# Nanobody mutants against a ribbon-helix-helix protein

The target was a ribbon-helix-helix domain-containing protein from Gammaproteobacteria.

Target sequence: MCELYAQEPQTSYDSTKRSIRIQGVVTSISLENKIWQILERIAADEKVTVPEFISTLYQEVIERHGSVKNLASMLRVTCLTYALNSKPLG

Starting nanobody, numbered sequentially along the chain: QLQLVESGGGLVQAGGSMRLSCAASGHFFHYKIGWHRQAPGKQRELVAKIGILFPDYDDSVKGRFTISRDNTKNTVYLQMNSLKVEDTAVYYCAAEDILKRGEYYWGQGTQVTVSS

A model of the two together, with the target as the first chain:
């Protein structure tokens, strides 16, 4: 049994739906609890709220690509990208 | 209100390198930060910008310039390599609020001169 899995509660893979106001519109987002935890950690490190982080990121993606076709996927990729482009884990 | 201070400009020979810095007076997470330049007789043009995730570059500088962001120092850098005489301009740092479009802040500019 890998030590990494021994440290994760089973509910980390379950999803939670949260309502976030983005660009004046309340949007429902379902993400794995672990992804919400990572978003909360990123937002805290950047000294913003999770809704503010998501709204700011959403606007950047809209500006670059014209639309956001899958918001949950965008957020998952963002968590990975942010982690890989910041300081080493550890 | 965000204030921006550029540094790092000067004289450099063609083919050389230079790094510009743009220090912000406060927390700039929700800003896109970019560099614009204005050569004599020309309109101010975007060179590079960086948001939370994506850098964007003008085609004329792609592959030669790299923009980067250090949120812990509230600073954005423009690494300029393989400089050409055509890169000669005043370089301005600019910040745009990502959420409140139309709110812009500008630095005073720094001169970059590339000699042949």
């Amino acid at each position: 049994m890998c030590e990494l899995y021994a440290q994760e509660p089973q509910t980390s893979y379950d999803s939670t739906k949260r309502s976030i106001r983005i660009q004046g519109v309340v949007t429902s987002i379902s993400l794995e609890n672990k992804i919400w935890q990572i978003l909360e950690r990123i937002a805290a490190d950047e000294k913003v709220t999770v809704p503010e982080f998501i709204s700011t990121l959403y606007q950047e993606v809209i500006e670059r690509h014209g639309s956001v076709k899958n918001l949950a996927s965008m957020l998952r990729v963002t968590c990975l990208t942010y982690a890989l482009n910041s300081k080493p884990l550890g | 209100q965000l204030q921006l201070v550029e540094s790092g400009g000067g004289l450099v020979q063609a083919g050389g390198s230079m790094r510009l810095s743009c220090a912000a007076s406060g927390h700039f997470f929700h800003y896109k930060i970019g560099w614009h330049r204005q050569a004599p007789g020309k309109q101010r043009e975007l060179v590079a910008k960086i948001g939370i995730l994506f850098p964007d570059y003008d085609d004329s500088v792609k592959g030669r310039f790299t923009i980067s962001r250090d949120n812990t120092k509230n600073t954005v850098y423009l690494q300029m390599n393989s400089l050409k005489v055509e890169d000669t301009a005043v370089y301005y740092c600019a910040a745009e609020d990502i959420l409140k479009r139309g709110e812009y802040y500008w630095g005073q500019g720094t001169q970059v001169t590339v000699s042949s």

All structures and binding outcomes here were predicted by computer rather than measured.

## R to K at position 101

With R changed to K at position 101 in CDR3, the complex was predicted to stay about as stable as before. Both side chains formed a salt bridge with target E63, so either positive group seemed to serve. The starting design remained the parent sequence.

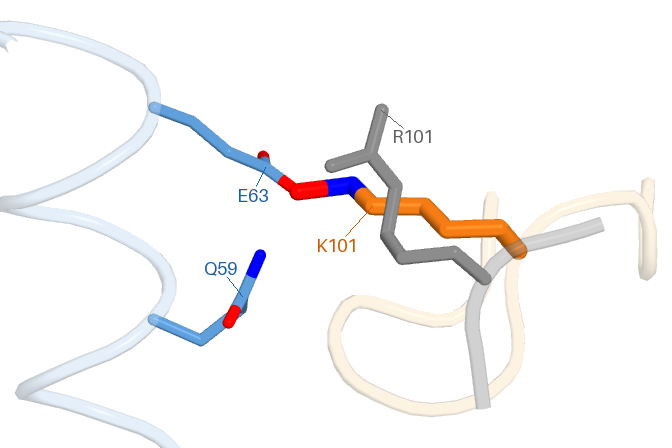
R to K at position 101, with the old side chain gray, the new one orange, and target Q59 and E63 blue. In every panel, a dashed line is a polar contact in that particular model; the text follows the consensus of the predictions, so the two can differ.

## L to Q at position 53, F to Q at 54, D to K at 56

This CDR2 mutant came back with lower predicted affinity and was dropped. In the parent sequence, L53 rested on target L57, F54 lay against target E60 and R64, and D56 paired with that arginine. The mutant could not be placed reliably, so lost hydrophobic packing and the reversed charge both remained possible causes.

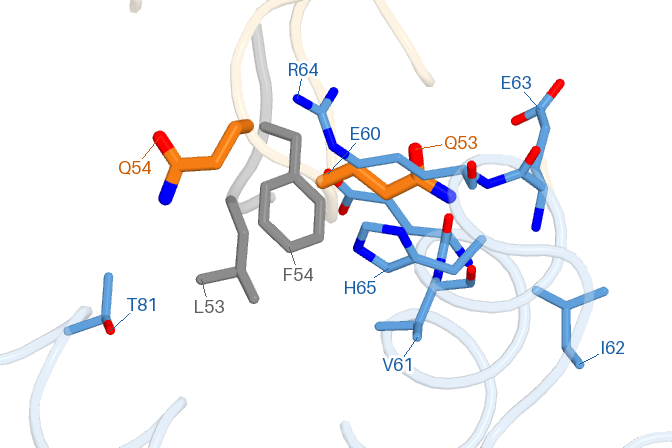
L to Q at position 53 and F to Q at 54, overlaid on the parent pose near target E60, V61 and R64.

## H to N at position 30

When H to N at position 30 was tried in CDR1, modelled binding held steady. Histidine had packed against target T56, which asparagine only grazed, and binder H27 lost its hydrogen bond to the target E46 backbone. Neither contact seemed critical, and the parent sequence stood.

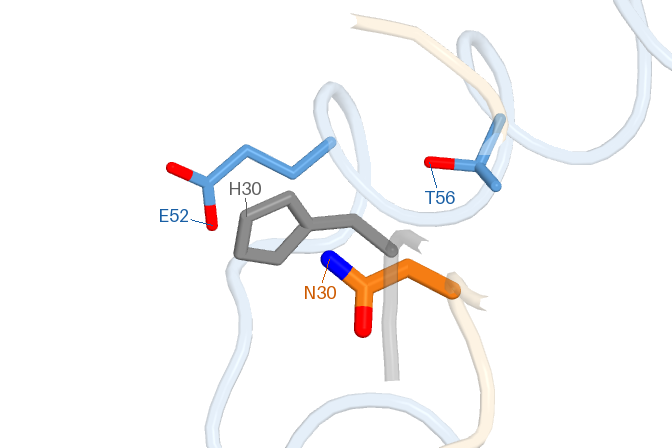
H to N at position 30, beside target E52 and T56.

## F to V at position 29

Owing to F to V at position 29 in CDR1, the predicted complex strengthened, and this mutant became the parent sequence. Valine kept the ring's contacts with target E46 and F53 but traded V48 and T56 for Y82. Binder H27 shifted its hydrogen bond to the target E46 side chain, while framework N71 left E46 for target Y82. The gain may have come from this wider resettling rather than from size alone.

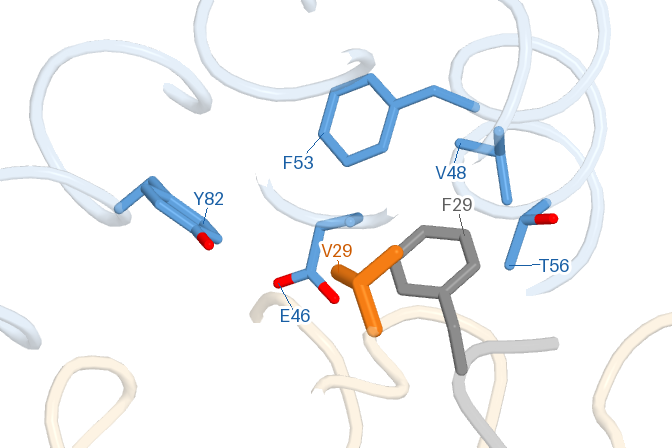
F to V at position 29, among target E46, V48, F53, T56 and Y82.

## V to F at position 29, D to N at 97, I to T at 98

For this mutant, predicted affinity was flat, and the parent sequence was kept. Binder F29 recovered its earlier contacts. In CDR3, position 97 had no lasting contact with either side chain, and T98 met target T56 and Q59 as isoleucine had. The contacts did not explain why restoring phenylalanine cost nothing in this combination.

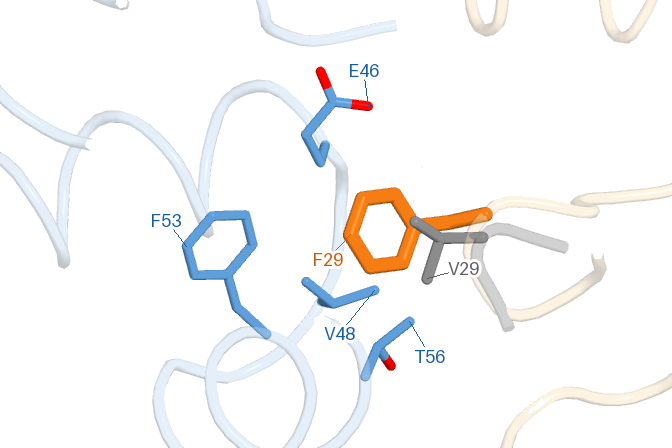
V to F at position 29 near target E46, V48, F53 and T56, with the old binder overlaid on the new pose.

## F to N at position 54

When F to N at position 54 was tried, modelled binding dropped sharply, so phenylalanine stayed. Binder F54 had packed against target E60, V61, R64 and H65 while its backbone hydrogen-bonded to E60. No dependable pose emerged for the mutant, but a small polar amide probably could not cover that stretch of helix as the ring did.

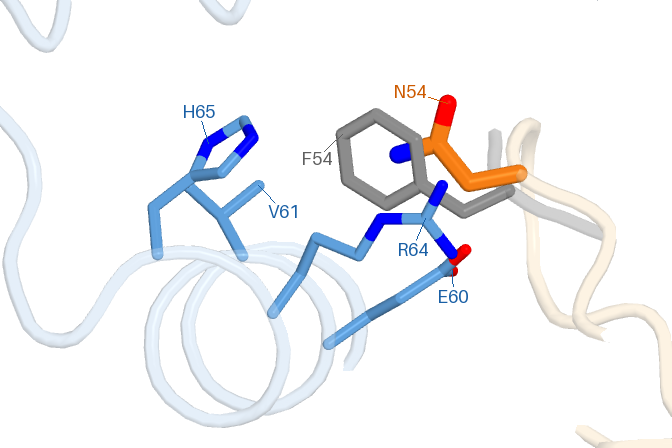
F to N at position 54, overlaid on the parent pose beside target E60, V61, R64 and H65.

## K to Y at position 32

With K changed to Y at position 32 in CDR1, the complex was predicted to strengthen, and the change was carried forward. Lysine had formed a salt bridge with target E63. Tyrosine hydrogen-bonded to it instead and lay against both E60 and E63, suggesting that covering these glutamates mattered more than matching their charge. Nearby, binder V29 and H30 gained contact with target V48, although binder D56 lost its salt bridge to target R64.

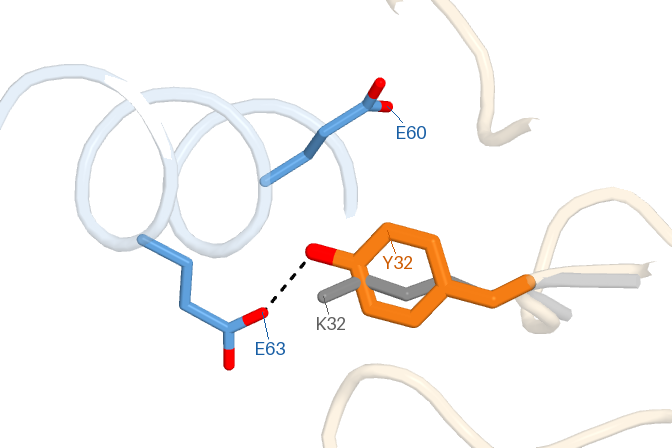
K to Y at position 32, beside target E60 and E63.

## Y to R at position 32

The mutant with Y to R at position 32 came back with lower predicted affinity, so tyrosine stayed. Arginine restored the salt bridge to target E63 but gave up the packing on E60 and E63. Even the returning bridge from binder D56 to target R64 did not appear to compensate.

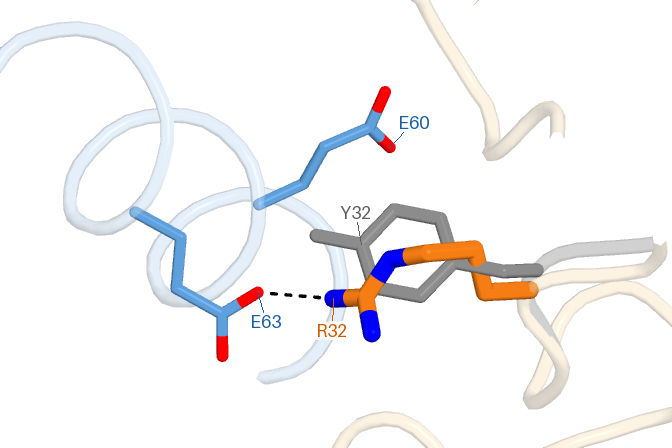
Y to R at position 32, beside target E60 and E63.

## H to T at position 27, H to N at 30, R to K at 101

When these changes were tried together, modelled binding held steady, and the parent sequence stood. In CDR1, H27 had hydrogen-bonded to the target D45 backbone and leaned on E46 and K47, whereas threonine only brushed that region. Binder N30 exchanged packing on target V48 for a hydrogen bond to target E52, keeping the one to T56. Binder K101 still paired with target E63. Gains and losses may have cancelled.

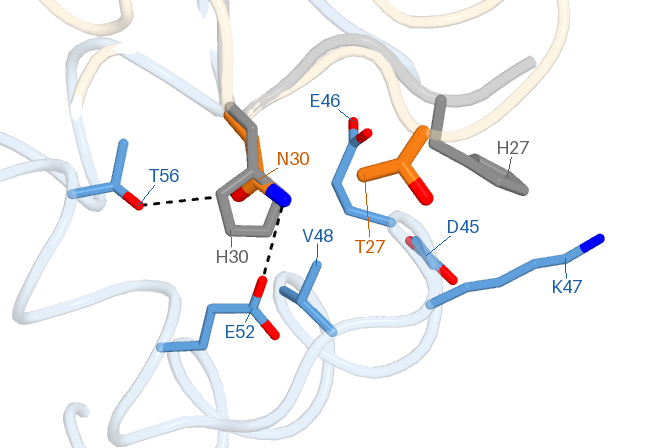
H to N at position 30 and H to T at 27, near target D45, E46, K47, E52 and T56.

## F to N at position 54, alongside Y32

Owing to F to N at position 54, now made with binder Y32 present, the predicted complex weakened greatly, and the mutant was discarded. Again it had no reliable pose. The tyrosine's contact with target E60 apparently could not substitute for the phenylalanine's packing on the same helix.

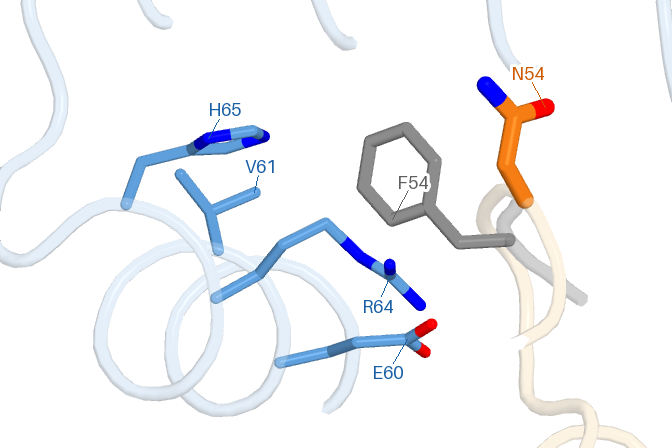
F to N at position 54, with target E60, V61, R64 and H65.

## G to S at position 51, L to N at 53, F to L at 54

For this CDR2 mutant, predicted affinity was far lower, and none of the changes was kept. In the parent sequence, G51 skimmed target E60, L53 nestled against target L57, T78 and T81, and F54 covered the helix around target V61. The mutant's placement was uncertain. Lost hydrophobic surface or crowding by serine were plausible causes, but no single change could be blamed.

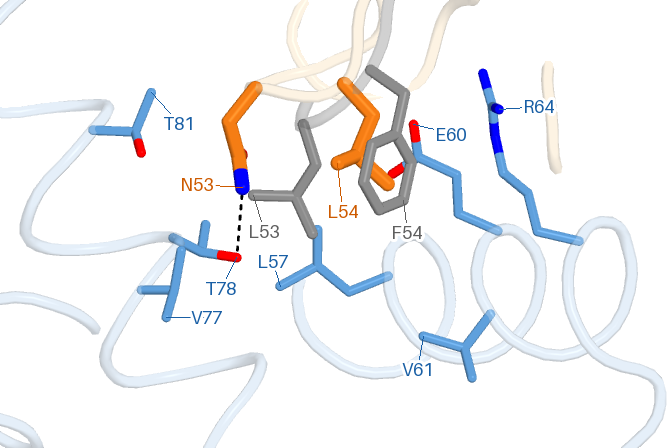
L to N at position 53 and F to L at 54, near target L57, E60, V61, R64, T78 and T81.

## V to H at position 29, Y to R at 32, F to T at 54

When this combination was tried, modelled binding dropped, leaving the parent sequence in place. The nanobody adopted a different pose. Binder H29 met target Q59, E60 and E63, while binder R32 and T54 left that helix for target E46 and K47, respectively. The new polar contacts seemed a poor exchange for the original packing.

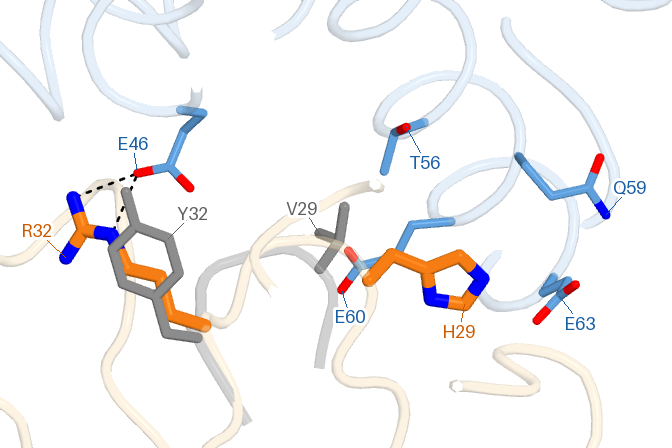
V to H at position 29 and Y to R at 32 near target E46, Q59, E60 and E63, with the old binder overlaid on the new pose.

## D to N at position 97

With D changed to N at position 97, the complex was predicted to stay about as stable, and the parent sequence was retained. Neither residue touched the target consistently, which probably made the charge unimportant here. Binder V29 lost contact with target V48 at no evident cost.

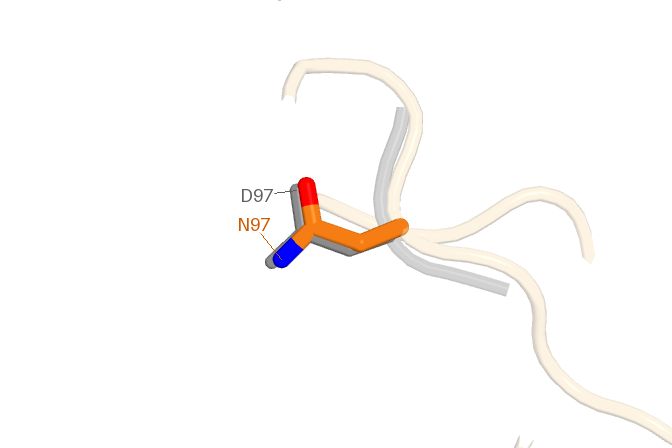
D to N at position 97, with no target residue near enough to draw.

## L to I at position 53, F to L at 54, R to S at 101

This mutant came back with lower predicted affinity and was set aside. Binder I53 preserved the leucine's contacts, but L54 no longer reached target H65, and S101 lost both the packing and the salt bridge with target E63. The changes at 54 and 101 were the likelier causes, though neither was tested alone.

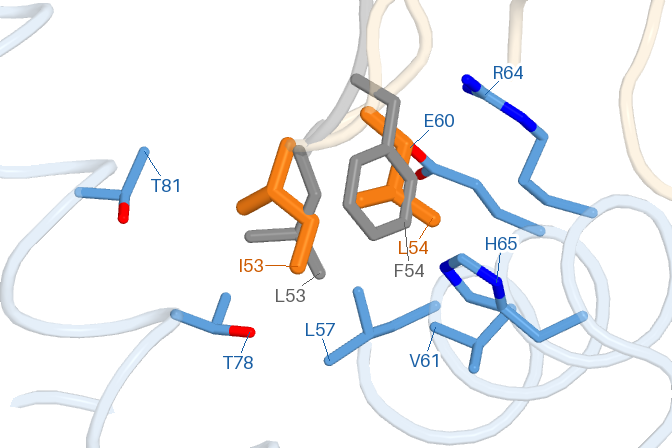
L to I at position 53 and F to L at 54, near target L57, E60, R64, H65, T78 and T81.

## H to N at position 30, D to N at 97, R to K at 101

When these changes were tried together, modelled binding rose, and the mutant became the parent sequence. Binder N30 gave up packing on target V48 and hydrogen-bonded to target E52 as well as T56. Binder K101 kept the salt bridge to target E63, and N97 made no lasting contact. Each change had been neutral alone in an earlier mutant, and the same N30 bonds had brought no net gain alongside binder T27. The credit therefore went to the combination, which the contacts did not fully explain.

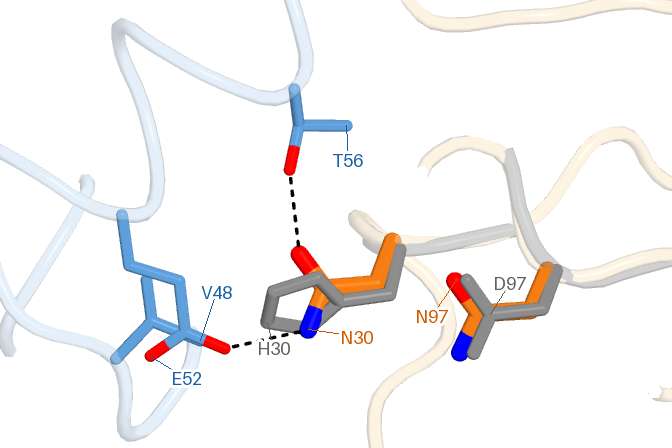
H to N at position 30 and D to N at 97, with target V48, E52 and T56.

## N to S at position 30, I to E at 52, I to T at 98

Owing to these changes, the predicted complex weakened greatly, and they were dropped. Binder I52 in CDR2 had sat against target F53, T56 and L57, with its backbone bonded to E60. A carboxylate would probably suit neither that hydrophobic patch nor its acidic neighbor. Without a trustworthy pose, however, disruption of the binder's N30 hydrogen bonds or I98 packing could not be excluded.

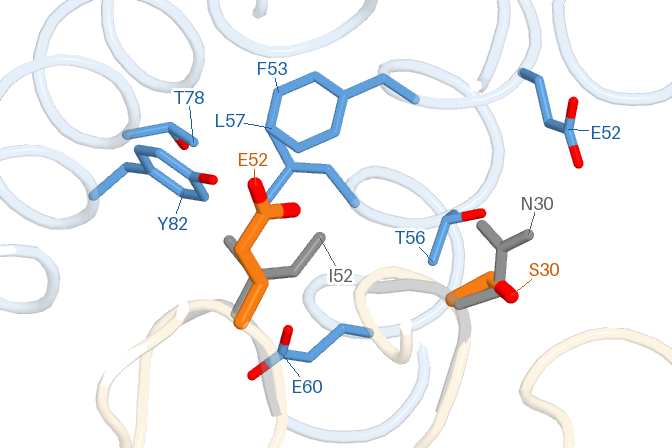
I to E at position 52 and N to S at 30, overlaid on the parent pose near target E52, F53, T56, L57 and E60.

## Y to I at position 32

For Y to I at position 32, predicted affinity was down, so tyrosine was retained. Isoleucine made no stable contact where tyrosine had engaged target E60 and E63. Hydrophobicity alone seemed insufficient without the ring's reach and its hydroxyl.

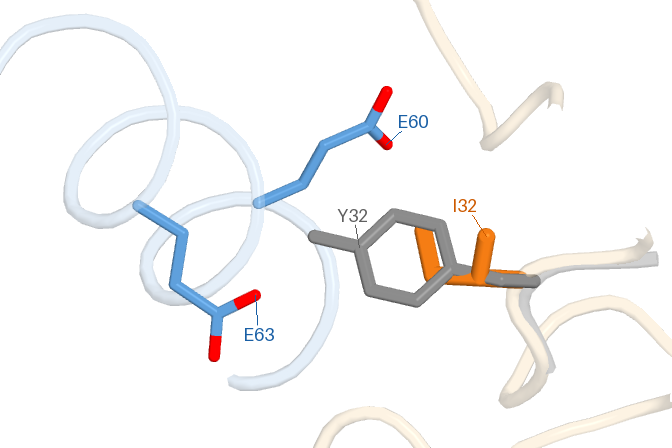
Y to I at position 32, beside target E60 and E63.

## The best design and what the predictions favored

The best design carried F to V at position 29, H to N at 30, K to Y at 32, D to N at 97 and R to K at 101. It was predicted to bind far better than the start, with a confidently modelled interface.

Final sequence: QLQLVESGGGLVQAGGSMRLSCAASGHFVNYYIGWHRQAPGKQRELVAKIGILFPDYDDSVKGRFTISRDNTKNTVYLQMNSLKVEDTAVYYCAAENILKKGEYYWGQGTQVTVSS

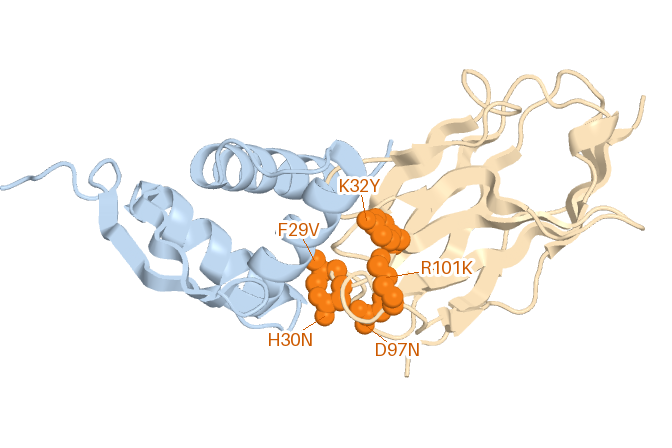
The whole final complex, with the target pale blue, the binder pale orange and side chains that differ from the start as orange spheres.

The predictions favored a hydrophobic CDR2 laid against the target's helices. Binder I52 and L53 supplied aliphatic packing around target L57, F54 supplied a ring reaching target V61, R64 and H65, and their backbones hydrogen-bonded to target E60.

In CDR1, they favored tyrosine at 32 over lysine, arginine or isoleucine for meeting target E60 and E63. Position 29 suited a hydrophobic residue against target F53, with valine's advantage depending on context. Asparagine at 30, bonding to target E52 and T56, featured in a gain only in combination. In CDR3, I98 and L99 covered target T56 and Q59, and either arginine or lysine at 101 could pair with target E63.

The changes to avoid, by these predictions, were a small polar residue at 54, the loss of tyrosine at 32, and combinations that put polar or charged side chains at binder positions 52 or 53.